The starting design was an 80-residue minibinder against a DUF1768 domain-containing protein from Deinococcus.

Target sequence: MIIDRFRGEAFFLSNFYPHPVRLGGALYPSAEAAFQAAKTLDPVQRERIRACPTPAAARAAGRRVTLRPGWDALRLDVMRGIIRQKFRDPRLARALLATGDAHLEEGNAHGDRFWGTVGGQGENWLGRMLMETRAELQAHVPERA

Starting binder sequence: MKKKKKKKLAKKVKKKYKKILKKLKNPENYYANLFFFEFEGKIYAHLFVFEEDDSEPKYQIALSDPDEEPKVYENDEDDQ

Predicted structure:
Amino acid sequence: MIIDRFRGEAFFLSNFYPHPVRLGGALYPSAEAAFQAAKTLDPVQRERIRACPTPAAARAAGRRVTLRPGWDALRLDVMRGIIRQKFRDPRLARALLATGDAHLEEGNAHGDRFWGTVGGQGENWLGRMLMETRAELQAHVPERA
Amino acid sequence: MKKKKKKKLAKKVKKKYKKILKKLKNPENYYANLFFFEFEGKIYAHLFVFEEDDSEPKYQIALSDPDEEPKVYENDEDDQ
């Protein structure tokens, strides 16, 4: 089974899903907002992103930040940490476990082959990190008598 | 108590969505999901609008005050 569109019942897999994510002692309204804020060390720019009413607005603001040094080398670890934190929530953890062994893929039409796929082609780092997190949760599921 | 506010917020964001659909060439290729999100003491209705072939919403329609008009945010595809 494959889940290749993070919408409908699968929207909780998207970085746009409304759910609080903590970064640097502050709560962000989505994983997307937290990721965009992590691109900068400037606390004023971080607060502007945190206050955005939507993940789309947070992404737009994130394009204009002063990038922290070495961002390209950090972005995978930053995203992985955000995803792991998001899925510490028991409801989201149960939903992720309920995907079983399905292949998770962020299919998109806007050319993002790094975080997702276009026509099934790409690195799919978001999907890979979601599947990594799912495997970690499966390893910690309490055994039943 | 919050049920009545959520219903009013939902009605307004759905009405705004219908107006957007009338402007679209192929409205049947769009899907929308409604979510309520409580954050920092406010309740938001978010309607995420998706195209058939994308995991990322094309639009987000948001409202937290039932006496205001919903705001429409377009996902910026110009960076693509």
């Amino acid at each position: 089974m494959i889940i290749d569109r993070f919408r409908g019942e699968a929207f909780f897999l998207s970085n746009f899903y409304p759910h609080p994510v903590r970064l640097g002692g502050a709560l962000y309204p989505s994983a997307e907002a937290a990721f965009q804020a992590a691109k900068t060390l400037d606390p004023v720019q971080r607060e502007r992103i945190r206050a955005c009413p939507t993940p789309a607005a947070a992404r737009a603001a994130g394009r204009r930040v002063t990038l922290r040094p070495g961002w390209d080398a950090l972005r995978l670890d930053v995203m992985r940490g955000i995803i792991r934190q998001k899925f510490r929530d028991p409801r989201l953890a149960r939903a992720l476990l309920a995907t079983g062994d399905a292949h998770l893929e962020e299919g998109n039409a806007h050319g993002d082959r790094f975080w997702g796929t276009v026509g099934g082609q790409g690195e799919n780092w978001l999907g890979r990190m979601l599947m990594e997190t799912r495997a970690e949760l499966q390893a910690h599921v309490p055994e039943r008598a | 108590m919050k049920k009545k506010k959520k219903k009013k917020l939902a009605k307004k964001v759905k009405k705004k969505y219908k107006k957007i659909l009338k402007k679209l060439k192929n409205p049947e290729n769009y899907y929308a999901n409604l979510f309520f999100f409580e954050f920092e003491g406010k309740i938001y209705a978010h309607l995420f609008v998706f195209e058939e072939d994308d995991s990322e919403p094309k639009y987000q329609i948001a409202l937290s005050d039932p006496d205001e008009e919903p705001k429409v945010y377009e996902n910026d595809e110009d960076d693509q």

All structures and binding changes described here were predicted, not measured.

The binder laid the aromatic face of a sheet against the target. Its Phe35, Phe48 and Phe50 gathered around target Phe11, while its Phe37 and Phe39 covered a patch containing target Pro18, Pro20 and Pro29. A binder loop, Asp54 to Pro57, reached target Phe16 and the stretch from Gly107 to His110. Binder Glu40, Glu56 and Asp79 formed salt bridges with target Arg50, Arg59 and Arg63, respectively.

Each variant carried binder mutations made on the current lead, initially the starting design, and was compared with it.

## Variant 1

Phe37Tyr/Tyr73Leu was predicted to cause a large loss of binding. Binder Phe37 had rested on the target's proline patch, and Tyr73 against target Pro53 and Thr54. The variant could not be placed reliably. Burying a new hydroxyl or losing a flat ring may have been costly.

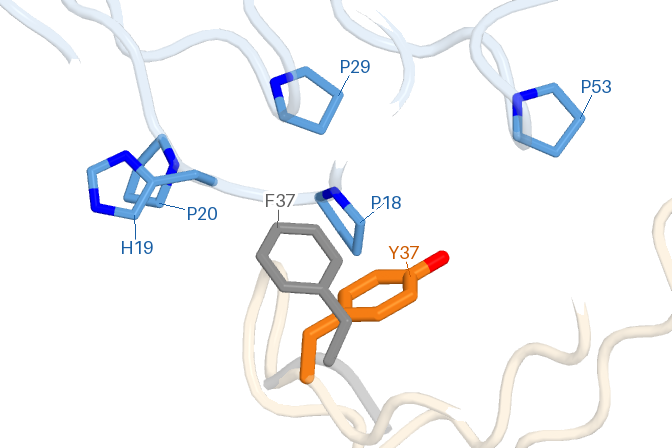
Phe37Tyr is shown with the old side chain in gray, the new one in orange, and target Pro18, His19, Pro20, Pro29 and Pro53 in blue. Throughout, dashed lines are the polar contacts of just the one model drawn; some don't hold up in repeat predictions, and the text doesn't count them.

## Variant 2

The computed binding change for Phe50Tyr/Ser55Ala was a steep decrease. Binder Phe50 had touched target Arg7 and Phe11, and Ser55 had hydrogen-bonded to the backbone of target Phe6 and Gly107. No dependable complex emerged, but adding a hydroxyl at the first site or removing one at the second could have been responsible.

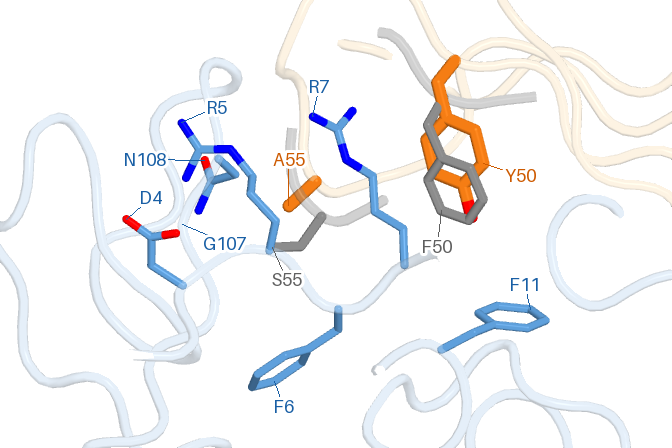
Phe50Tyr/Ser55Ala is shown near target Phe6, Arg7, Phe11 and Gly107.

## Variant 3

Phe48Val/Asp53Gly was classed as strongly lowering predicted affinity. Binder Phe48 had lain against target Phe11 and Pro18, whereas Asp53 only grazed the target. The new arrangement was uncertain; valine may have been too short to replace the ring, and glycine may have loosened the loop.

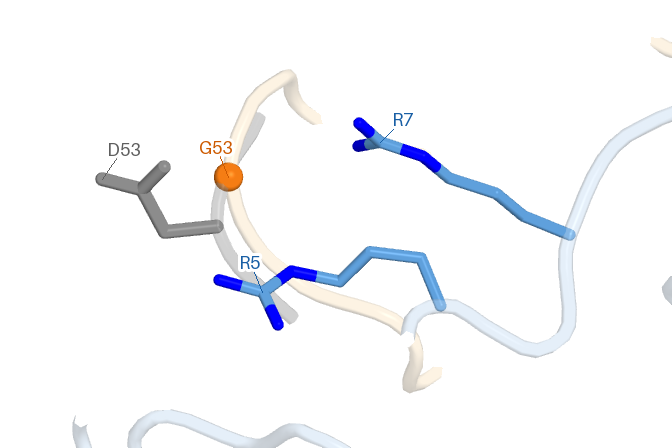
Asp53Gly is shown beside target Arg5 and Arg7.

## Variant 4

With Phe39Leu/Phe50Arg/Glu56Arg, the binder was expected to hold the target far more loosely. No clear binding mode remained. Beyond removing aromatic rings, the mutations reversed the charge of binder Glu56, plausibly turning its attraction to target Arg59 into repulsion.

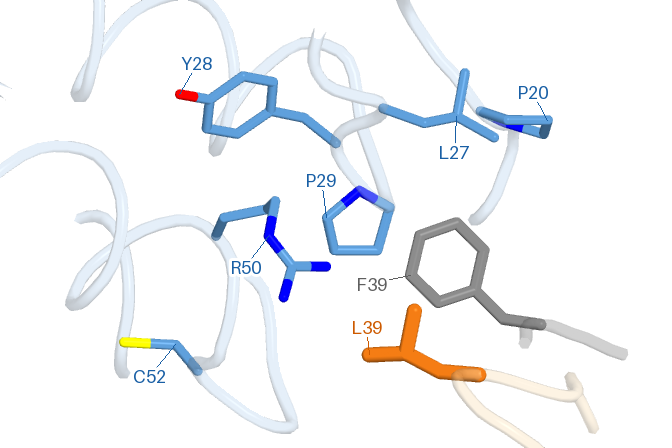
Phe39Leu is shown with target Pro20, Leu27, Tyr28 and Pro29.

## Variant 5

Phe37Ile/Asp79Thr/Gln80Leu made the modelled binder less sticky toward the target. Binder Ile37 kept target Pro18 and Pro20 but lost His19 and Pro29, suggesting that a short, branched side chain could not span the patch. The binder's tail also let go of target Arg63 and His110. A new contact between binder Phe35 and target Pro18 evidently did not compensate.

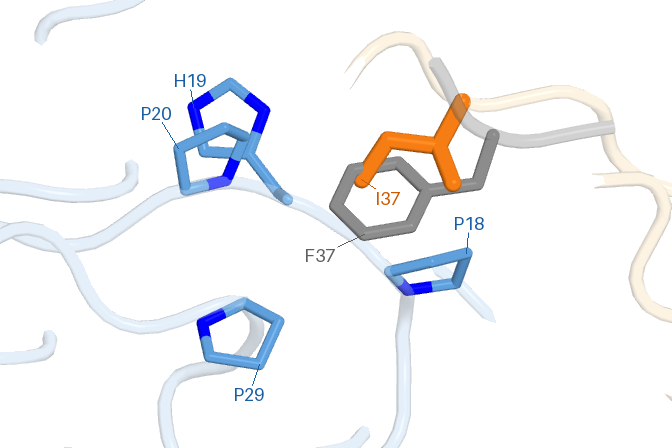
Phe37Ile is shown against target Pro18, His19, Pro20 and Pro29.

## Variant 6

Taking on Phe35Trp/Pro57Asn/Gln80Ser brought a large predicted loss of binding. Binder Phe35 had nestled against target Phe11 and Tyr17, Pro57 against target Phe16, and Gln80 against target His110. The new contacts were unresolved, though tryptophan may have crowded its site or asparagine relaxed the loop.

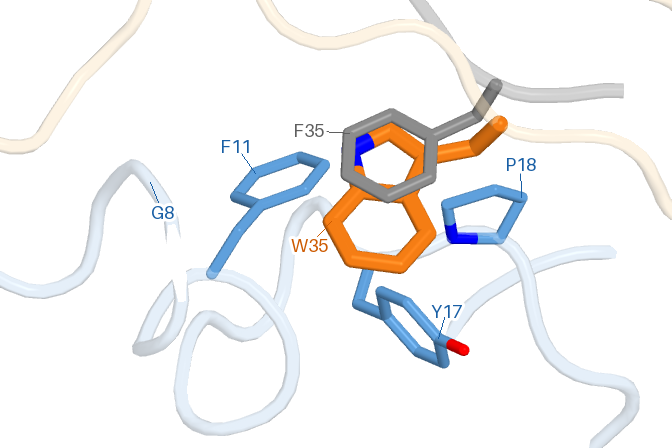
Phe35Trp is shown among target Gly8, Phe11, Tyr17 and Pro18.

## Variant 7

For His46Met/Asp53Tyr/Asp54Ile, computed binding fell sharply. Binder His46 and Asp53 had been marginal contacts, but Asp54 had leaned on target Asn108 and hydrogen-bonded to the backbone of Ala109. No trustworthy placement was found. Bulky, uncharged side chains perhaps suited this polar loop poorly.

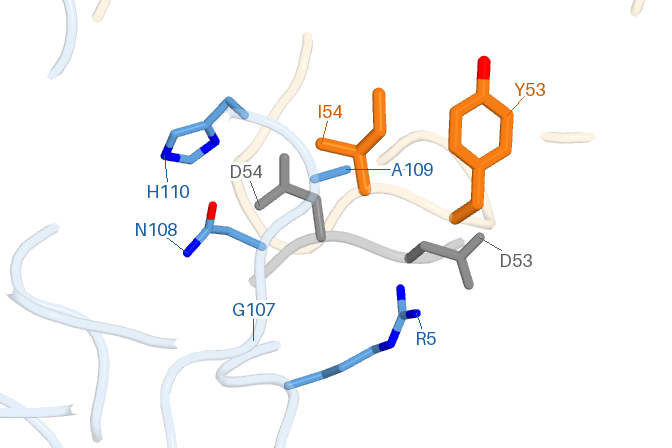
Asp53Tyr/Asp54Ile is shown near target Arg5, Asn108, Ala109 and His110.

## Variant 8

Glu40Tyr/Asp53Tyr/Pro57Trp was rated as greatly reducing predicted affinity. It removed the charge that had paired with target Arg50 and the compact proline that had met target Phe16. Either might have mattered, but the modelled complex was too uncertain to tell.

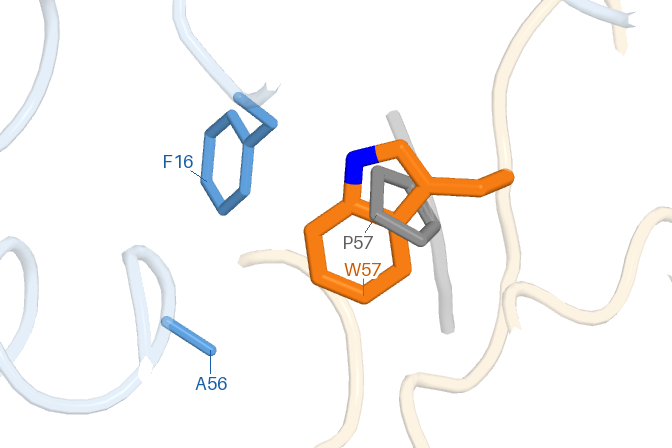
Pro57Trp is shown beside target Phe16 and Ala56.

## Variant 9

Once it carried Phe48Glu/Glu56Leu, the binder was predicted to bind much more weakly. It found no convincing position. The mutations put a charge where a ring had met target Phe11 and Pro18, and removed the acid paired with target Arg59, both plausible penalties.

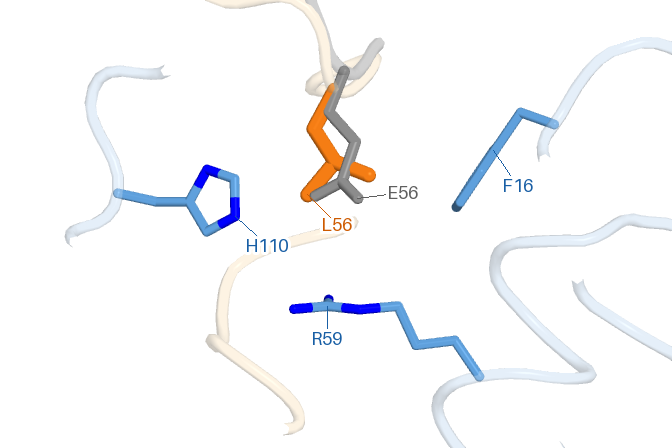
Glu56Leu is shown with target Phe16, Arg59 and His110.

## Variant 10

Phe39Leu/Glu74Val left the modelled binder far less adherent. Binder Phe39 had spanned target Pro20, Leu27, Tyr28 and Pro29, while Glu74 had no lasting contact. As in variant 4, which shared Phe39Leu, no reliable complex formed. Leucine may have fitted the patch poorly, although an effect of Val74 on the binder's own sheet remained possible.

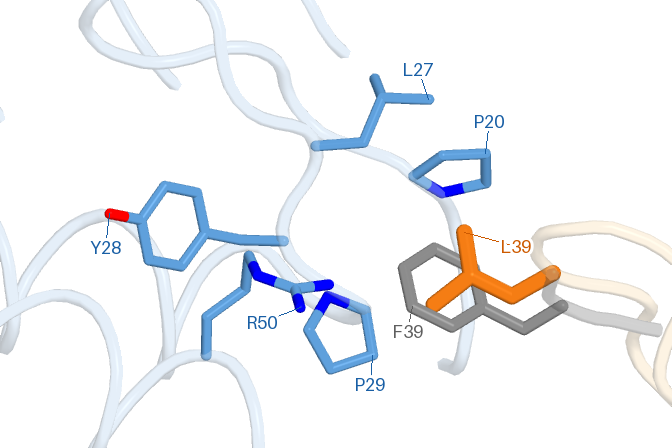
Phe39Leu is shown near target Pro20, Leu27, Tyr28, Pro29 and Arg50.

## Variant 11

The predicted result of Phe35Lys/Ala62Ile was a severe loss of binding. Binder Ala62 had only brushed target Thr54, whereas Phe35 had sat against target Phe11 and Tyr17. Replacing that ring with a charged chain seemed the likelier cause, though no secure structure supported this.

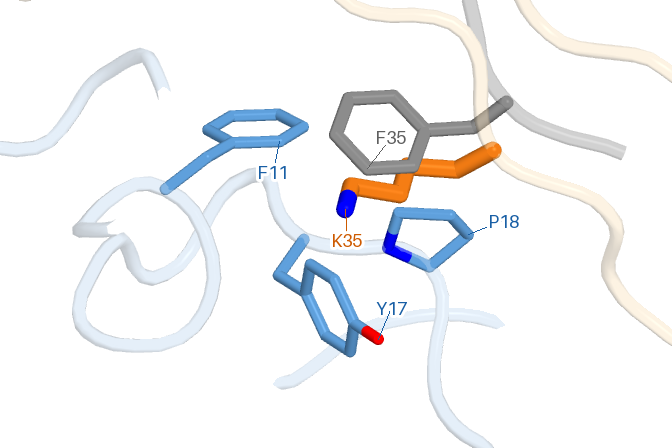
Phe35Lys is shown against target Phe11, Tyr17 and Pro18.

## Variant 12

The computed change for Phe39Met/Glu56Tyr/Asp79Glu was a decrease in binding. Binder Met39 reached only target Leu27 and Pro29. Binder Tyr56 packed more widely and hydrogen-bonded to target Glu106, but gave up the salt bridge to Arg59. Binder Glu79 took over that arginine, leaving target Arg63. The rearranged charge pairs or thinner proline coverage may have outweighed the gains.

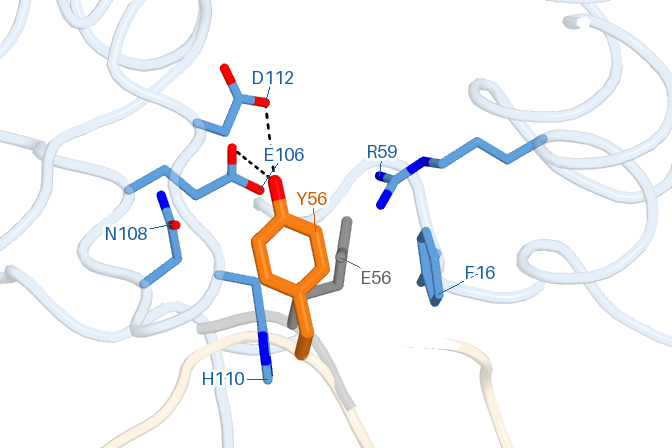
Glu56Tyr is shown among target Phe16, Arg59, Glu106, Asn108 and His110.

## Variant 13

His46Tyr/Phe48Thr/Gln80Ser registered as sharply lowering predicted affinity. Its contacts could not be established. As with valine earlier, a small side chain at binder position 48 may have left target Phe11 and Pro18 poorly covered, although the other mutations could have contributed.

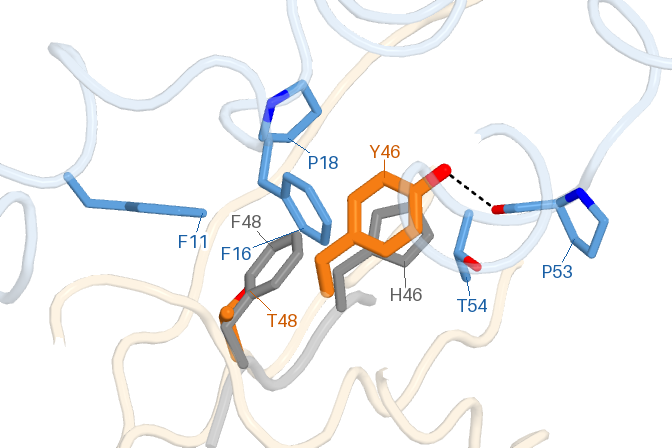
His46Tyr/Phe48Thr is shown with target Phe11, Phe16, Pro18, Pro53 and Thr54.

## Variant 14

With Phe48Asn/Phe50Met/Ser55Arg, the binder was expected to bind far more loosely. Binder Asn48 scarcely reached target Phe11, and Met50 kept only target Arg7. Binder Phe35 also lost target Tyr17. Binder Arg55 gained a salt bridge to target Asp4, and hydrogen bonds shifted elsewhere, but these apparently could not replace the aromatic packing. The starting design remained the current lead.

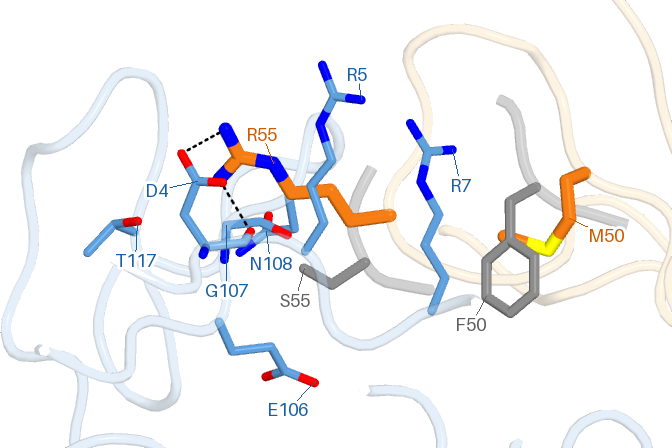
Phe50Met/Ser55Arg is shown near target Asp4, Arg5, Arg7 and Gly107.

## Variant 15

Phe37Met/Ser55Asp made the modelled binder stickier toward the target, and this variant became the current lead. Unlike isoleucine, binder Met37 retained target Pro18, His19, Pro20 and Pro29, probably through its length and flexibility. Binder Asp55 traded serine's hydrogen bonds for a salt bridge with target Arg5, contact with Asn108 and a hydrogen bond to the backbone of Ala109.

Nearby, binder Asp54 switched its hydrogen bonding from target Ala109 to Arg7, while binder Asn33 and Glu51 lost theirs. Binder Phe35 gained target Pro18, and binder Asn75 met target Ala56. Neither mutation could be credited alone.

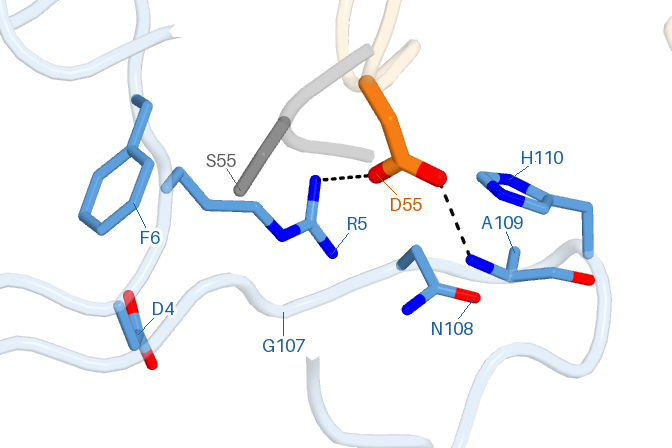
Ser55Asp is shown with target Arg5, Gly107, Asn108 and Ala109.

## Variant 16

Adding Asn33Met/Phe39Met/Ala62Ile to the current lead improved predicted binding, and these mutations were kept. Binder Met33 settled onto target Gly8, which asparagine had only skimmed. Binder Met39 preserved contact with target Pro20, Leu27, Tyr28 and Pro29, and Ile62 came just within reach of target Pro53 and Thr54. Extra nonpolar contact may explain the gain. Phe39Met and Ala62Ile had each appeared in a losing variant, so a combination's result was a poor guide to its parts.

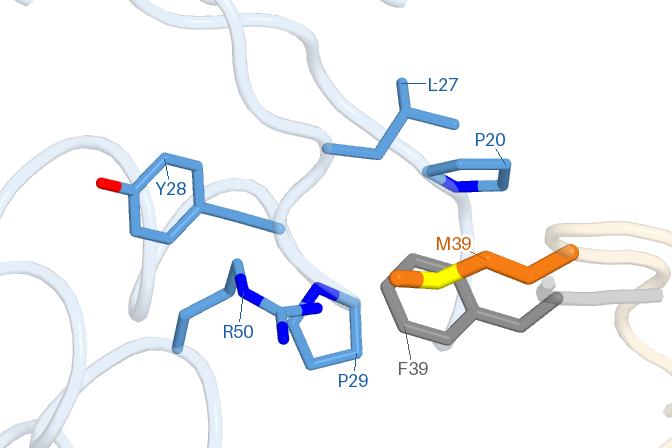
Phe39Met is shown against target Pro20, Leu27, Tyr28 and Pro29.

## The resulting design

The best design was variant 16, carrying Asn33Met/Phe37Met/Phe39Met/Ser55Asp/Ala62Ile. It was predicted to bind far better than the start, with a confidently modelled interface.

Final binder sequence: MKKKKKKKLAKKVKKKYKKILKKLKNPENYYAMLFFMEMEGKIYAHLFVFEEDDDEPKYQIILSDPDEEPKVYENDEDDQ

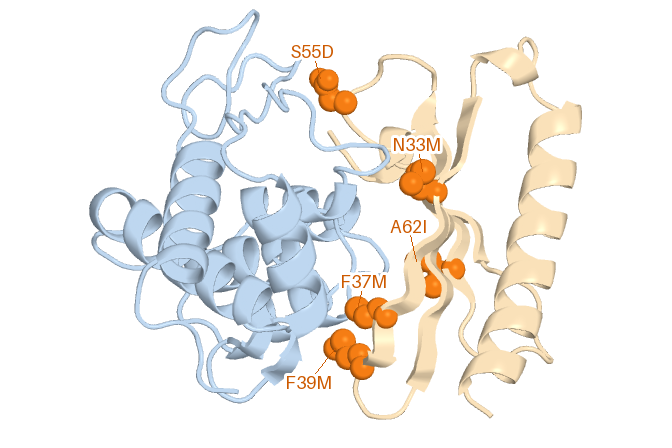
The final complex is shown with the target in pale blue, the binder in pale orange and the side chains that differ from the start as orange spheres.

The predictions favored an aromatic core of binder Phe35, Phe48 and Phe50 around target Phe11. Every variant that altered it fared far worse, though always alongside other mutations. At binder positions 37 and 39, they favored nonpolar side chains able to span the target's prolines: phenylalanine or methionine served, while isoleucine or tyrosine at 37 and leucine at 39 appeared only in losing variants. Binder Met33 and Tyr73 extended the packing to target Gly8 and Pro53, respectively.

In the binder's loop, the predictions favored Asp54, Asp55, Glu56 paired with target Arg59, and Pro57 against target Phe16. Binder Asp55 kept its hydrogen bond to target Ala109 in the final model, but the salt bridges to target Arg5, Arg50 and Arg63 were no longer evident and so seemed less central. The changes to avoid, on this computed evidence, were shrinking, enlarging or adding polarity to the aromatic core, and replacing the loop's acids with hydrophobic or positive side chains.